# Side-chain changes in a minibinder against a MaoC-like protein

The binder covers a surface formed mostly by loops on its target, a bacterial MaoC-like domain-containing protein. Hydrophobic side chains and exposed backbone lie next to a short helical stretch bearing charged residues. The binder has 77 residues and meets this surface with its first and third helices. All structures and binding effects described here are computed predictions, plausible but unmeasured.

Target sequence: MSQHRQTVFFEDFKIGQEDHFGRYEVTRDEVIDFARRYDPQPFHVDDEAARSSLFGGLCASGWHTCAMTMRMMVDHMKENGVASLGSPGVDEIRWLQPVFPGDVLSVQMKITNTRRLKSRPEIGNIQSDYTVLNQKGEPVLTFKSNGFFAARSAGETI

Starting binder: MSDEDFREIGTRAWRLFVRADDEAYRELRRITSDLRRRAAATSSPRDRRSLTGRAKNVAEAAEEVLRIVERKARRRR

In silico complex, binder last:
Amino acid sequence: MSQHRQTVFFEDFKIGQEDHFGRYEVTRDEVIDFARRYDPQPFHVDDEAARSSLFGGLCASGWHTCAMTMRMMVDHMKENGVASLGSPGVDEIRWLQPVFPGDVLSVQMKITNTRRLKSRPEIGNIQSDYTVLNQKGEPVLTFKSNGFFAARSAGETI
Amino acid sequence: MSDEDFREIGTRAWRLFVRADDEAYRELRRITSDLRRRAAATSSPRDRRSLTGRAKNVAEAAEEVLRIVERKARRRR
């Protein structure tokens, strides 16, 4: 608790800024555990069903890929002194190809817009494009994020 | 058929299904035919069952893509 300090604030984010981070090895046990709880379609939980499916093998739920991505983002924010104030949502989630046990995921991010809130100038909004890649450098998931971050200053005061 | 081959076919089939255009329909039909040919050629009963079931599922995806293409064509009138 006392060892984690926010050192990066809204004003530090720049439109066009890019980052590539994270390394998440997708495991079979996690794929099955997540799917049994949240998305128990046969091709996410049963090898024989998966082999006969369009996918050809056991694969992660698309929602599980989102969860693994969020874990990489949270770990990255913590390591870099970034503290999110929350998010109203994400846009345009696209699951571009299956994610299989043994895949290794990473995240590319590009900041596309920044905006200080008029009614709450101590808060800024950062919009970013996210691309999640597998070990071959192929995109498996994309989405547009929207996040709130504290500013160092409230900006102009009256 | 190796696990990697199964995954590569699955990745390609999914990309085509999402794209859902005339060419995607044709390619899914080609994948169906290839899977059926592989099912006929294998001596493994397990692989034959899996390839046959998979060919059926890819064929069904192709038919769904065709319905999407036809629906889009009607809307443009």

Each round alters the baseline, the best design so far, and is compared with it.

## 1. R7Y, E8M and R46F

Binder R7 lies against target F100 and hydrogen-bonds to the P101 backbone. Binder E8 has no stable contact, while R46 forms a salt bridge with target E48, near R51. Computed binding goes down sharply, and the variant cannot be placed reliably. Losing the arginines' polar interactions may be responsible, although no change is isolated.

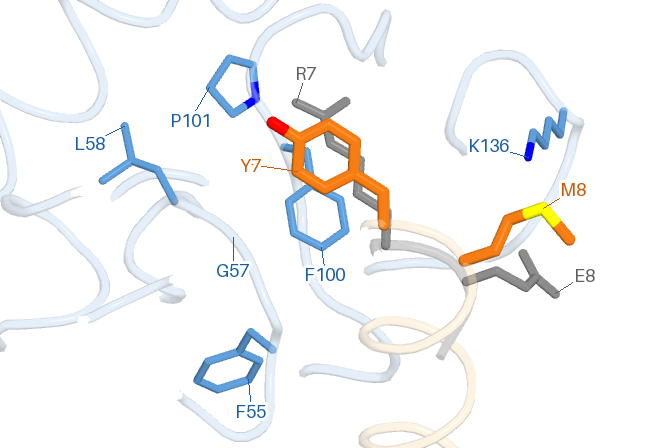
R7Y and E8M near target F100, P101 and K136, with old side chains in gray, new ones in orange and target residues in blue. In every panel, a dashed line is a polar contact in that particular model; the text counts only contacts that most of the models share.

## 2. F17V

Binder F17, on helix 1, makes no lasting contact with the target. Valine is predicted to strengthen binding and enters the baseline. It grazes target L54, and binder R54 gains a hydrogen bond to that leucine's backbone. The smaller side chain may let the target loop settle more closely.

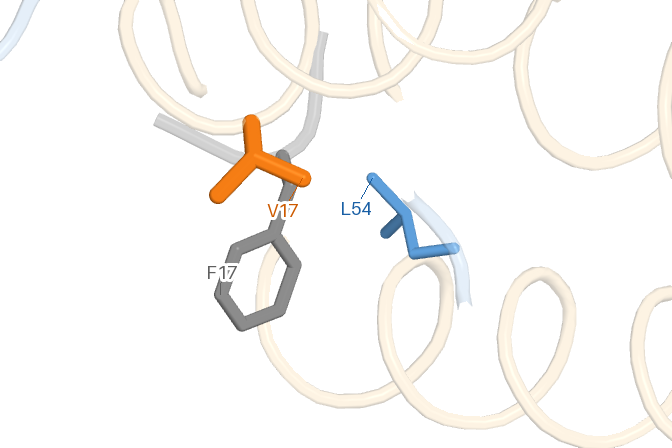
F17V beside target L54.

## 3. R49K

Binder R49, on helix 3, has no consistent partner on the target. Computed binding is essentially unchanged, and the baseline keeps arginine. The lysine only brushes target S52, which suggests a peripheral position where either positive side chain serves.

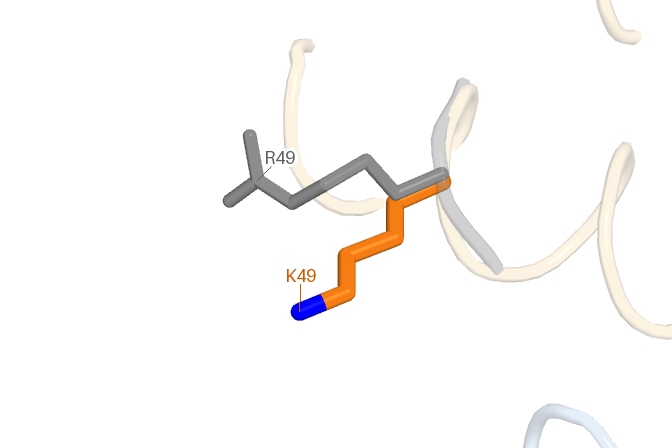
R49K, with no target residue near enough to be drawn.

## 4. F6I, R7E and G10L

Binder F6 rests on target R51 and G56, binder R7 meets target F100 and P101, and binder G10 skims target L54, F55 and P98. The variant is a far poorer predicted binder, with no dependable bound arrangement. Leucine may not fit where glycine approaches the target, though the lost ring and reversed charge could also matter.

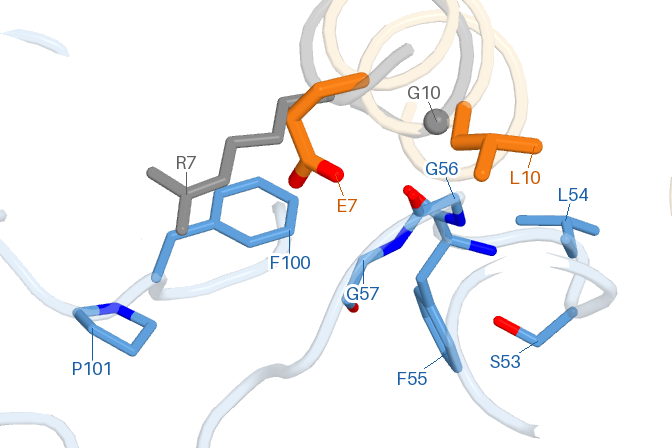
R7E and G10L overlaid on the baseline pose, near target L54, F55 and F100.

## 5. F6Y, R7P and D47L

Binder F6 touches target R51 and G56, binder R7 engages target F100 and P101, and binder D47 forms a salt bridge with target R51. The changes are expected to hurt badly. Y6 now contacts target G56 and G57, P7 retains only target F100, and L47 has no stable partner. Binder R46 also loses its bridge to target E48. Lost charge pairing and proline's strain on helix 1 are both plausible causes.

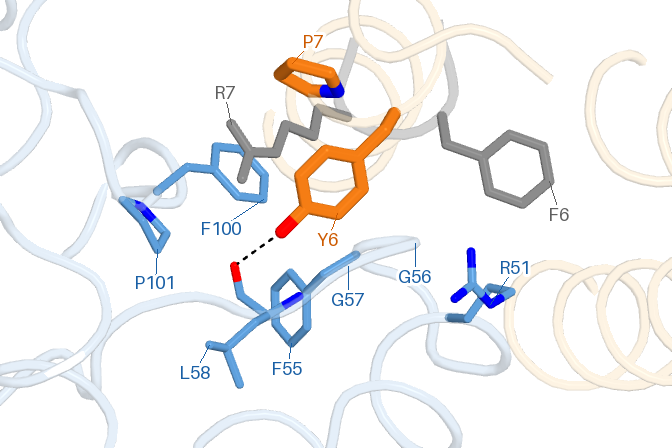
F6Y and R7P with target R51, G56, G57 and F100.

## 6. T11K, A13M and R54P

Binder T11 sits against target Q97 and P98, and binder A13 against target L54. Binder R54 hydrogen-bonds along the target backbone from S52 to F55. Computed binding goes down steeply, leaving the binder's position uncertain. Proline cannot donate hydrogen bonds and may distort helix 3, while the larger residues on helix 1 may crowd the interface.

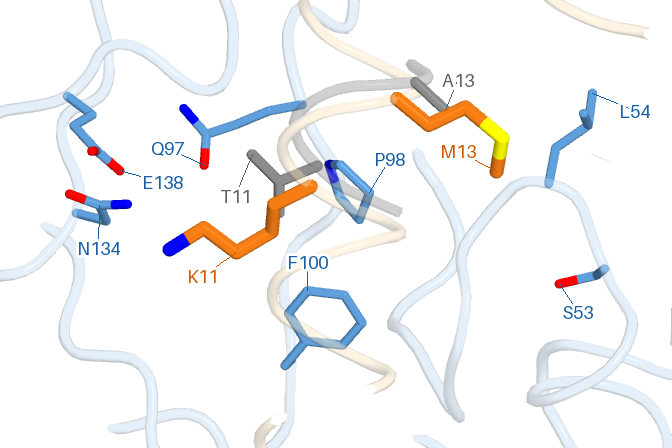
T11K and A13M near target L54, Q97 and P98.

## 7. F6W, R46A and R54K

Binder F6 contacts target R51 and G56, binder R46 pairs with target E48, and binder R54 follows the target's S52–G56 stretch. This set is predicted to weaken binding. W6 keeps the old ring's partners, but A46 loses contact and K54 holds only target S52. Binder R7 also loses its bond to target P101. The thinner polar network probably accounts for the decline.

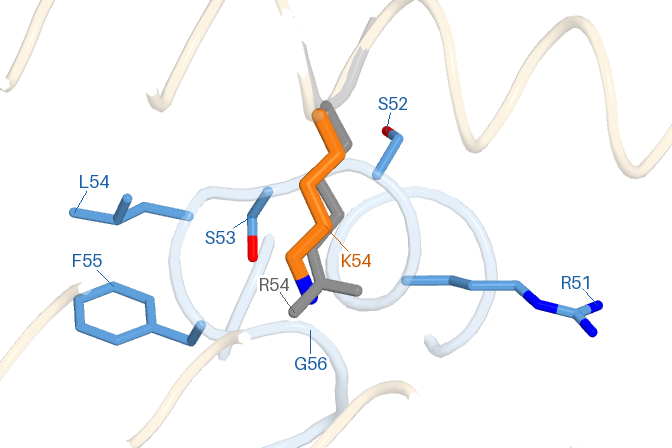
R54K alongside target residues R51 to G56.

## 8. E8D, R15A and N57W

Binder E8 lightly touches target K136. Binder R15 hydrogen-bonds to target Q97 and pairs with E138, while binder N57 bonds to the target S52 backbone. The result is a much poorer predicted binder. W57 reaches target F43, S53 and L54, but the old polar links disappear, and binder R7 and R54 also shed backbone bonds. The added hydrophobic contact apparently cannot compensate.

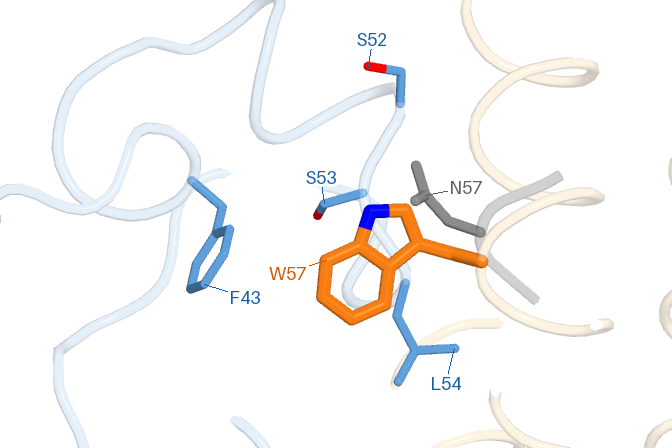
N57W with target F43, S52, S53 and L54.

## 9. R7W, G10E and R46H

Binder R7 meets target F100 and P101, binder G10 lies close to target L54, F55 and P98, and binder R46 contacts target E48 and R51. The changes are predicted to weaken binding greatly, and no reliable complex emerges. As in round 4, crowding at position 10 is one possibility, here with the added cost of burying a charge.

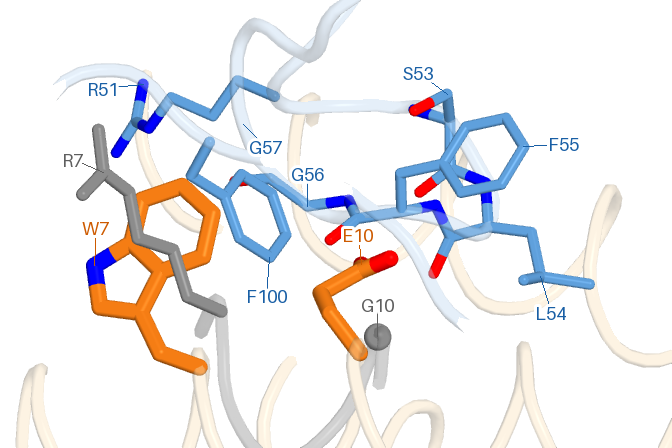
R7W and G10E superimposed on the baseline pose, near target L54, F55 and F100.

## 10. R7I, W14A and N57D

Binder W14 nestles among target L54, F55, Q97 and P98 and hydrogen-bonds to the W95 backbone. Binder R7 and N57 bond to the target backbone at P101 and S52, respectively. Computed binding goes far down, and the new contacts cannot be established. Removing the tryptophan probably leaves a gap between the target loops, although the other changes also remove hydrogen-bond donors.

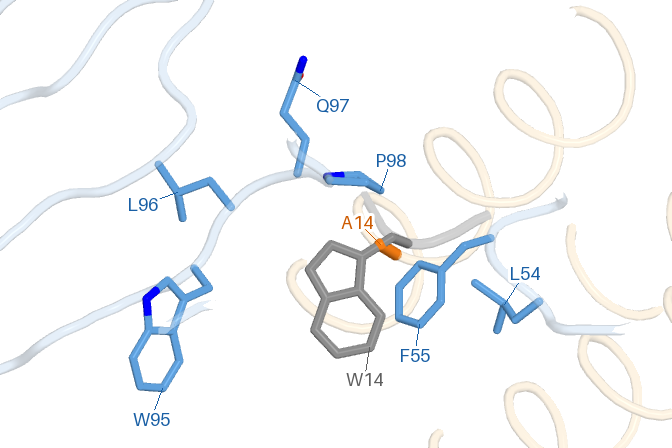
W14A placed on the baseline pose, with target L54, F55, W95, Q97 and P98.

## 11. V17F, D22P and S44D

Binder V17 grazes target L54, whereas binder D22 in helix 2 and S44 in a loop have no stable contacts. The combination is expected to hurt. None of the new residues engages the target steadily, and binder W14, R15 and R46 lose contacts with target L54, Q97 and E48, respectively. This agrees with round 2, though the other changes may disturb the fold.

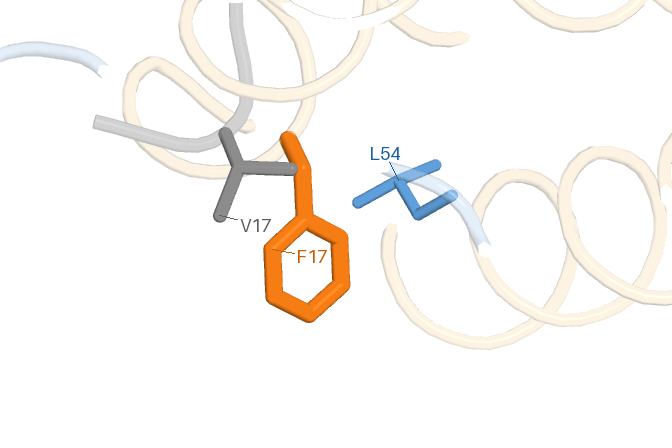
V17F beside target L54.

## 12. W14F, R15D and N57L

Binder W14 spans the target's L54 and P98 loops, binder R15 holds target Q97 and E138, and binder N57 bonds to target S52. Computed binding goes down heavily, with no trustworthy placement. Each change removes a side-chain hydrogen-bond donor, and the aspartate may also repel target E138.

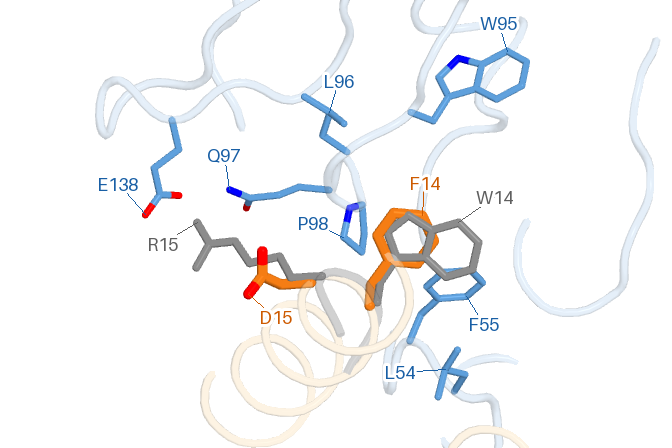
W14F and R15D near target F55, W95, Q97 and E138.

## 13. E8D, T11Q and R54W

Binder E8 brushes target K136, binder T11 rests on target Q97 and P98, and binder R54 bonds along target S52–F55. This variant is a far poorer predicted binder whose bound position is unresolved. A rigid, bulky tryptophan may be unable to follow the loop backbone, but its effect cannot be separated from the others.

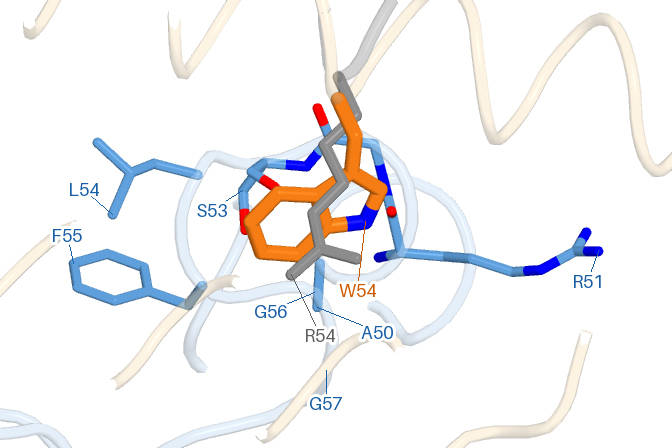
R54W overlaid on the baseline pose, beside target A50 to G57.

## 14. F6L, S50N and R54Q

Binder F6 touches target R51 and G56, binder S50 hydrogen-bonds to target R51, and binder R54 bonds along target S52–F55. Computed binding goes up markedly, and all three changes enter the baseline.

L6 keeps target G56, and N50 touches target R51 without the hydrogen bond. Q54 retains the backbone bonds to target S52 and L54 and now lies against that leucine, as does binder N57. Other contacts vanish, including the salt bridge from binder D47 to target R51 and the bond from binder R7 to target P101. A closer fit of the shorter, neutral glutamine may outweigh these losses, although this round does not isolate it.

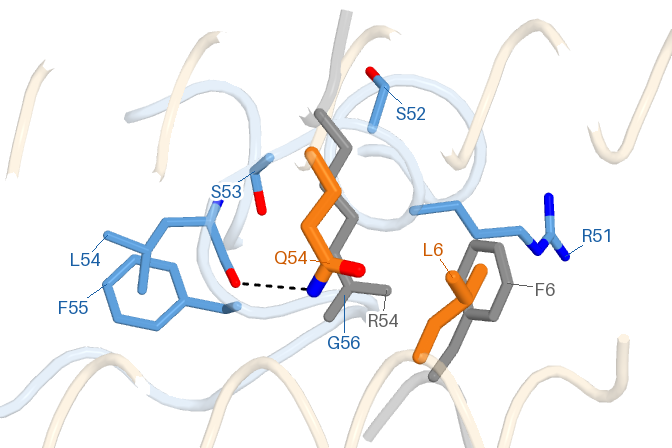
R54Q and F6L with target R51, S52, L54 and G56.

## 15. L6F, S33A and N50S

Binder L6 contacts target G56, binder N50 contacts target R51, and binder S33, on helix 2, has no stable partner. The changes are expected to help and are carried forward. F6 again covers target R51 and G56, while binder S50 and D47 recover their hydrogen bond and salt bridge to target R51. These restored contacts may explain the gain, though A33, still without a partner, could stabilize its helix. With positions 6 and 50 reverted, R54Q becomes the likeliest source of the gain in round 14.

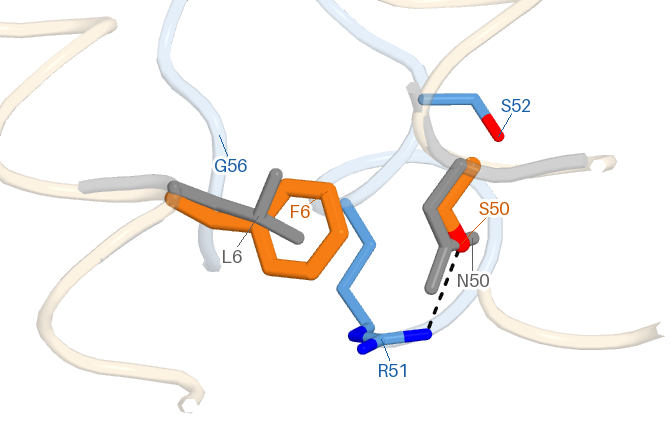
L6F and N50S near target R51, S52 and G56.

## 16. V17L, R46E and R49G

Binder V17 and R49 lightly touch target L54 and S52, respectively. Binder R46 pairs with target E48 while lying against the like-charged R51. The set is predicted to weaken binding. E46 pairs with target R51 instead, and L17 and G49 keep the faint contacts. Binder V18 and Q54, however, stop resting against target L96 and L54. The new charge pair seems insufficient to offset a shifted fit.

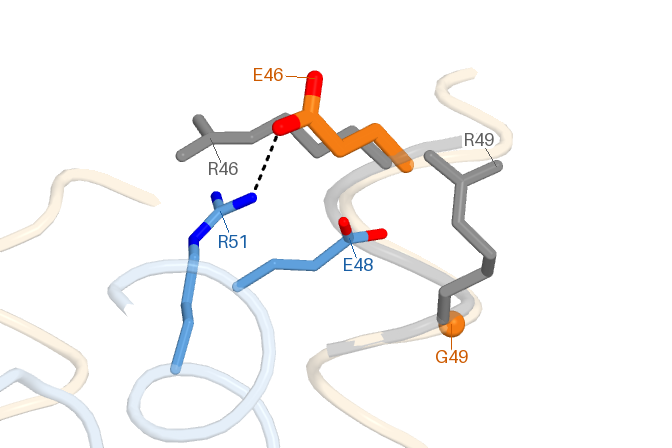
R46E and R49G with target E48 and R51.

## 17. F6E, T11W and R46E

Binder F6 covers target R51 and G56, binder T11 meets target Q97 and P98, and binder R46 bridges to target E48. The changes are expected to hurt severely, and the variant finds no convincing position. Both glutamates could attract target R51, but the lost ring and the bulk at position 11 may dominate.

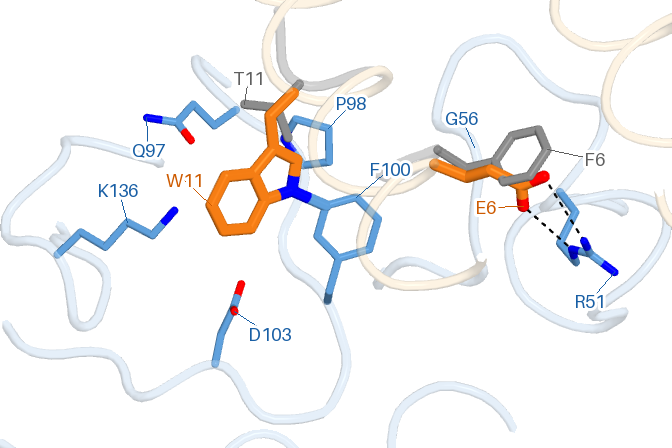
T11W and F6E near target R51, G56, Q97 and P98.

## 18. Q54I

Binder Q54 lies against target L54, hydrogen-bonds to its backbone and shares a main-chain bond with target S52. This single change is predicted to weaken binding greatly and is discarded. I54 keeps the main-chain bond and leans on target S52, but loses both interactions with target L54, which now meets binder A61 in place of A13. The likely reason is that isoleucine's branched, nonpolar side chain cannot satisfy the exposed backbone.

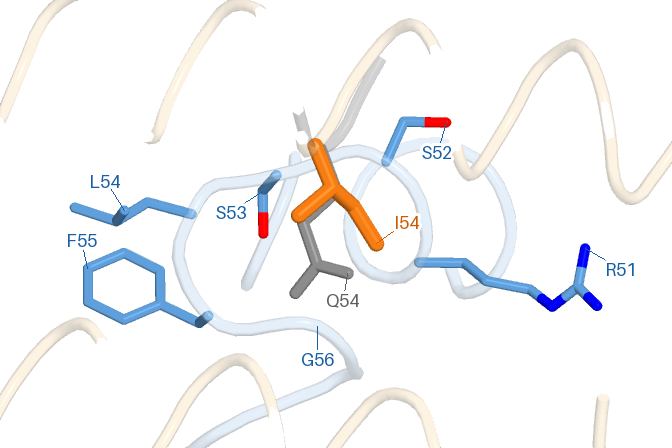
Q54I alongside target S52, S53, L54 and F55.

## The resulting design

The best design comes from round 15. It carries F17V, S33A and R54Q and is a far better predicted binder than the start, with a confidently modelled interface.

Final binder: MSDEDFREIGTRAWRLVVRADDEAYRELRRITADLRRRAAATSSPRDRRSLTGQAKNVAEAAEEVLRIVERKARRRR

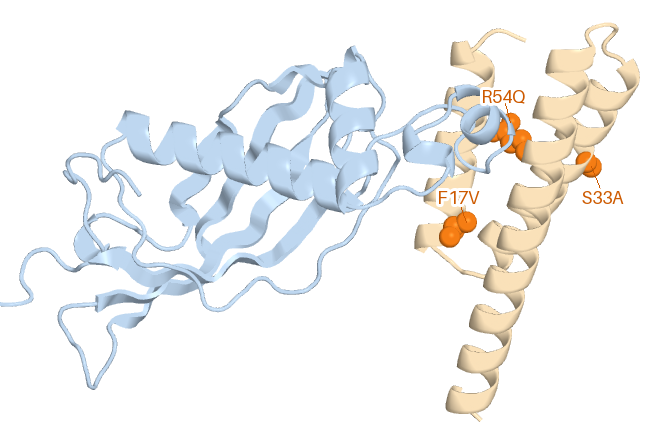
The whole final complex, with the target in pale blue, the binder in pale orange and side chains that differ from the start as orange spheres.

## What this target wants from a binder

The clearest evidence concerns binder positions 54 and 17. At 54, the predictions favor glutamine, which both hydrogen-bonds to the target L54 backbone and lies against that residue. Arginine reaches more of the backbone yet appears less suitable, so extra bonds alone do not ensure stronger predicted binding. At 17, compact valine is favored over phenylalanine.

The other preferences rest on grouped changes and are less certain. On helix 1, the predictions favor phenylalanine at 6 against target R51 and G56, arginine at 7 against target F100, and small residues at 10, 11 and 13. Tryptophan at 14 spans the target loops and bonds to the W95 backbone, while arginine at 15 complements target Q97 and E138. On helix 3, they favor polar side chains: binder R46, D47 and S50 for the target's charged E48 and R51, and binder N57 for the target S52 backbone.

The predictions argue against proline within the interface helices, bulk where helix 1 approaches the target closely, and replacing hydrogen-bond donors with purely hydrophobic side chains where the target exposes its backbone.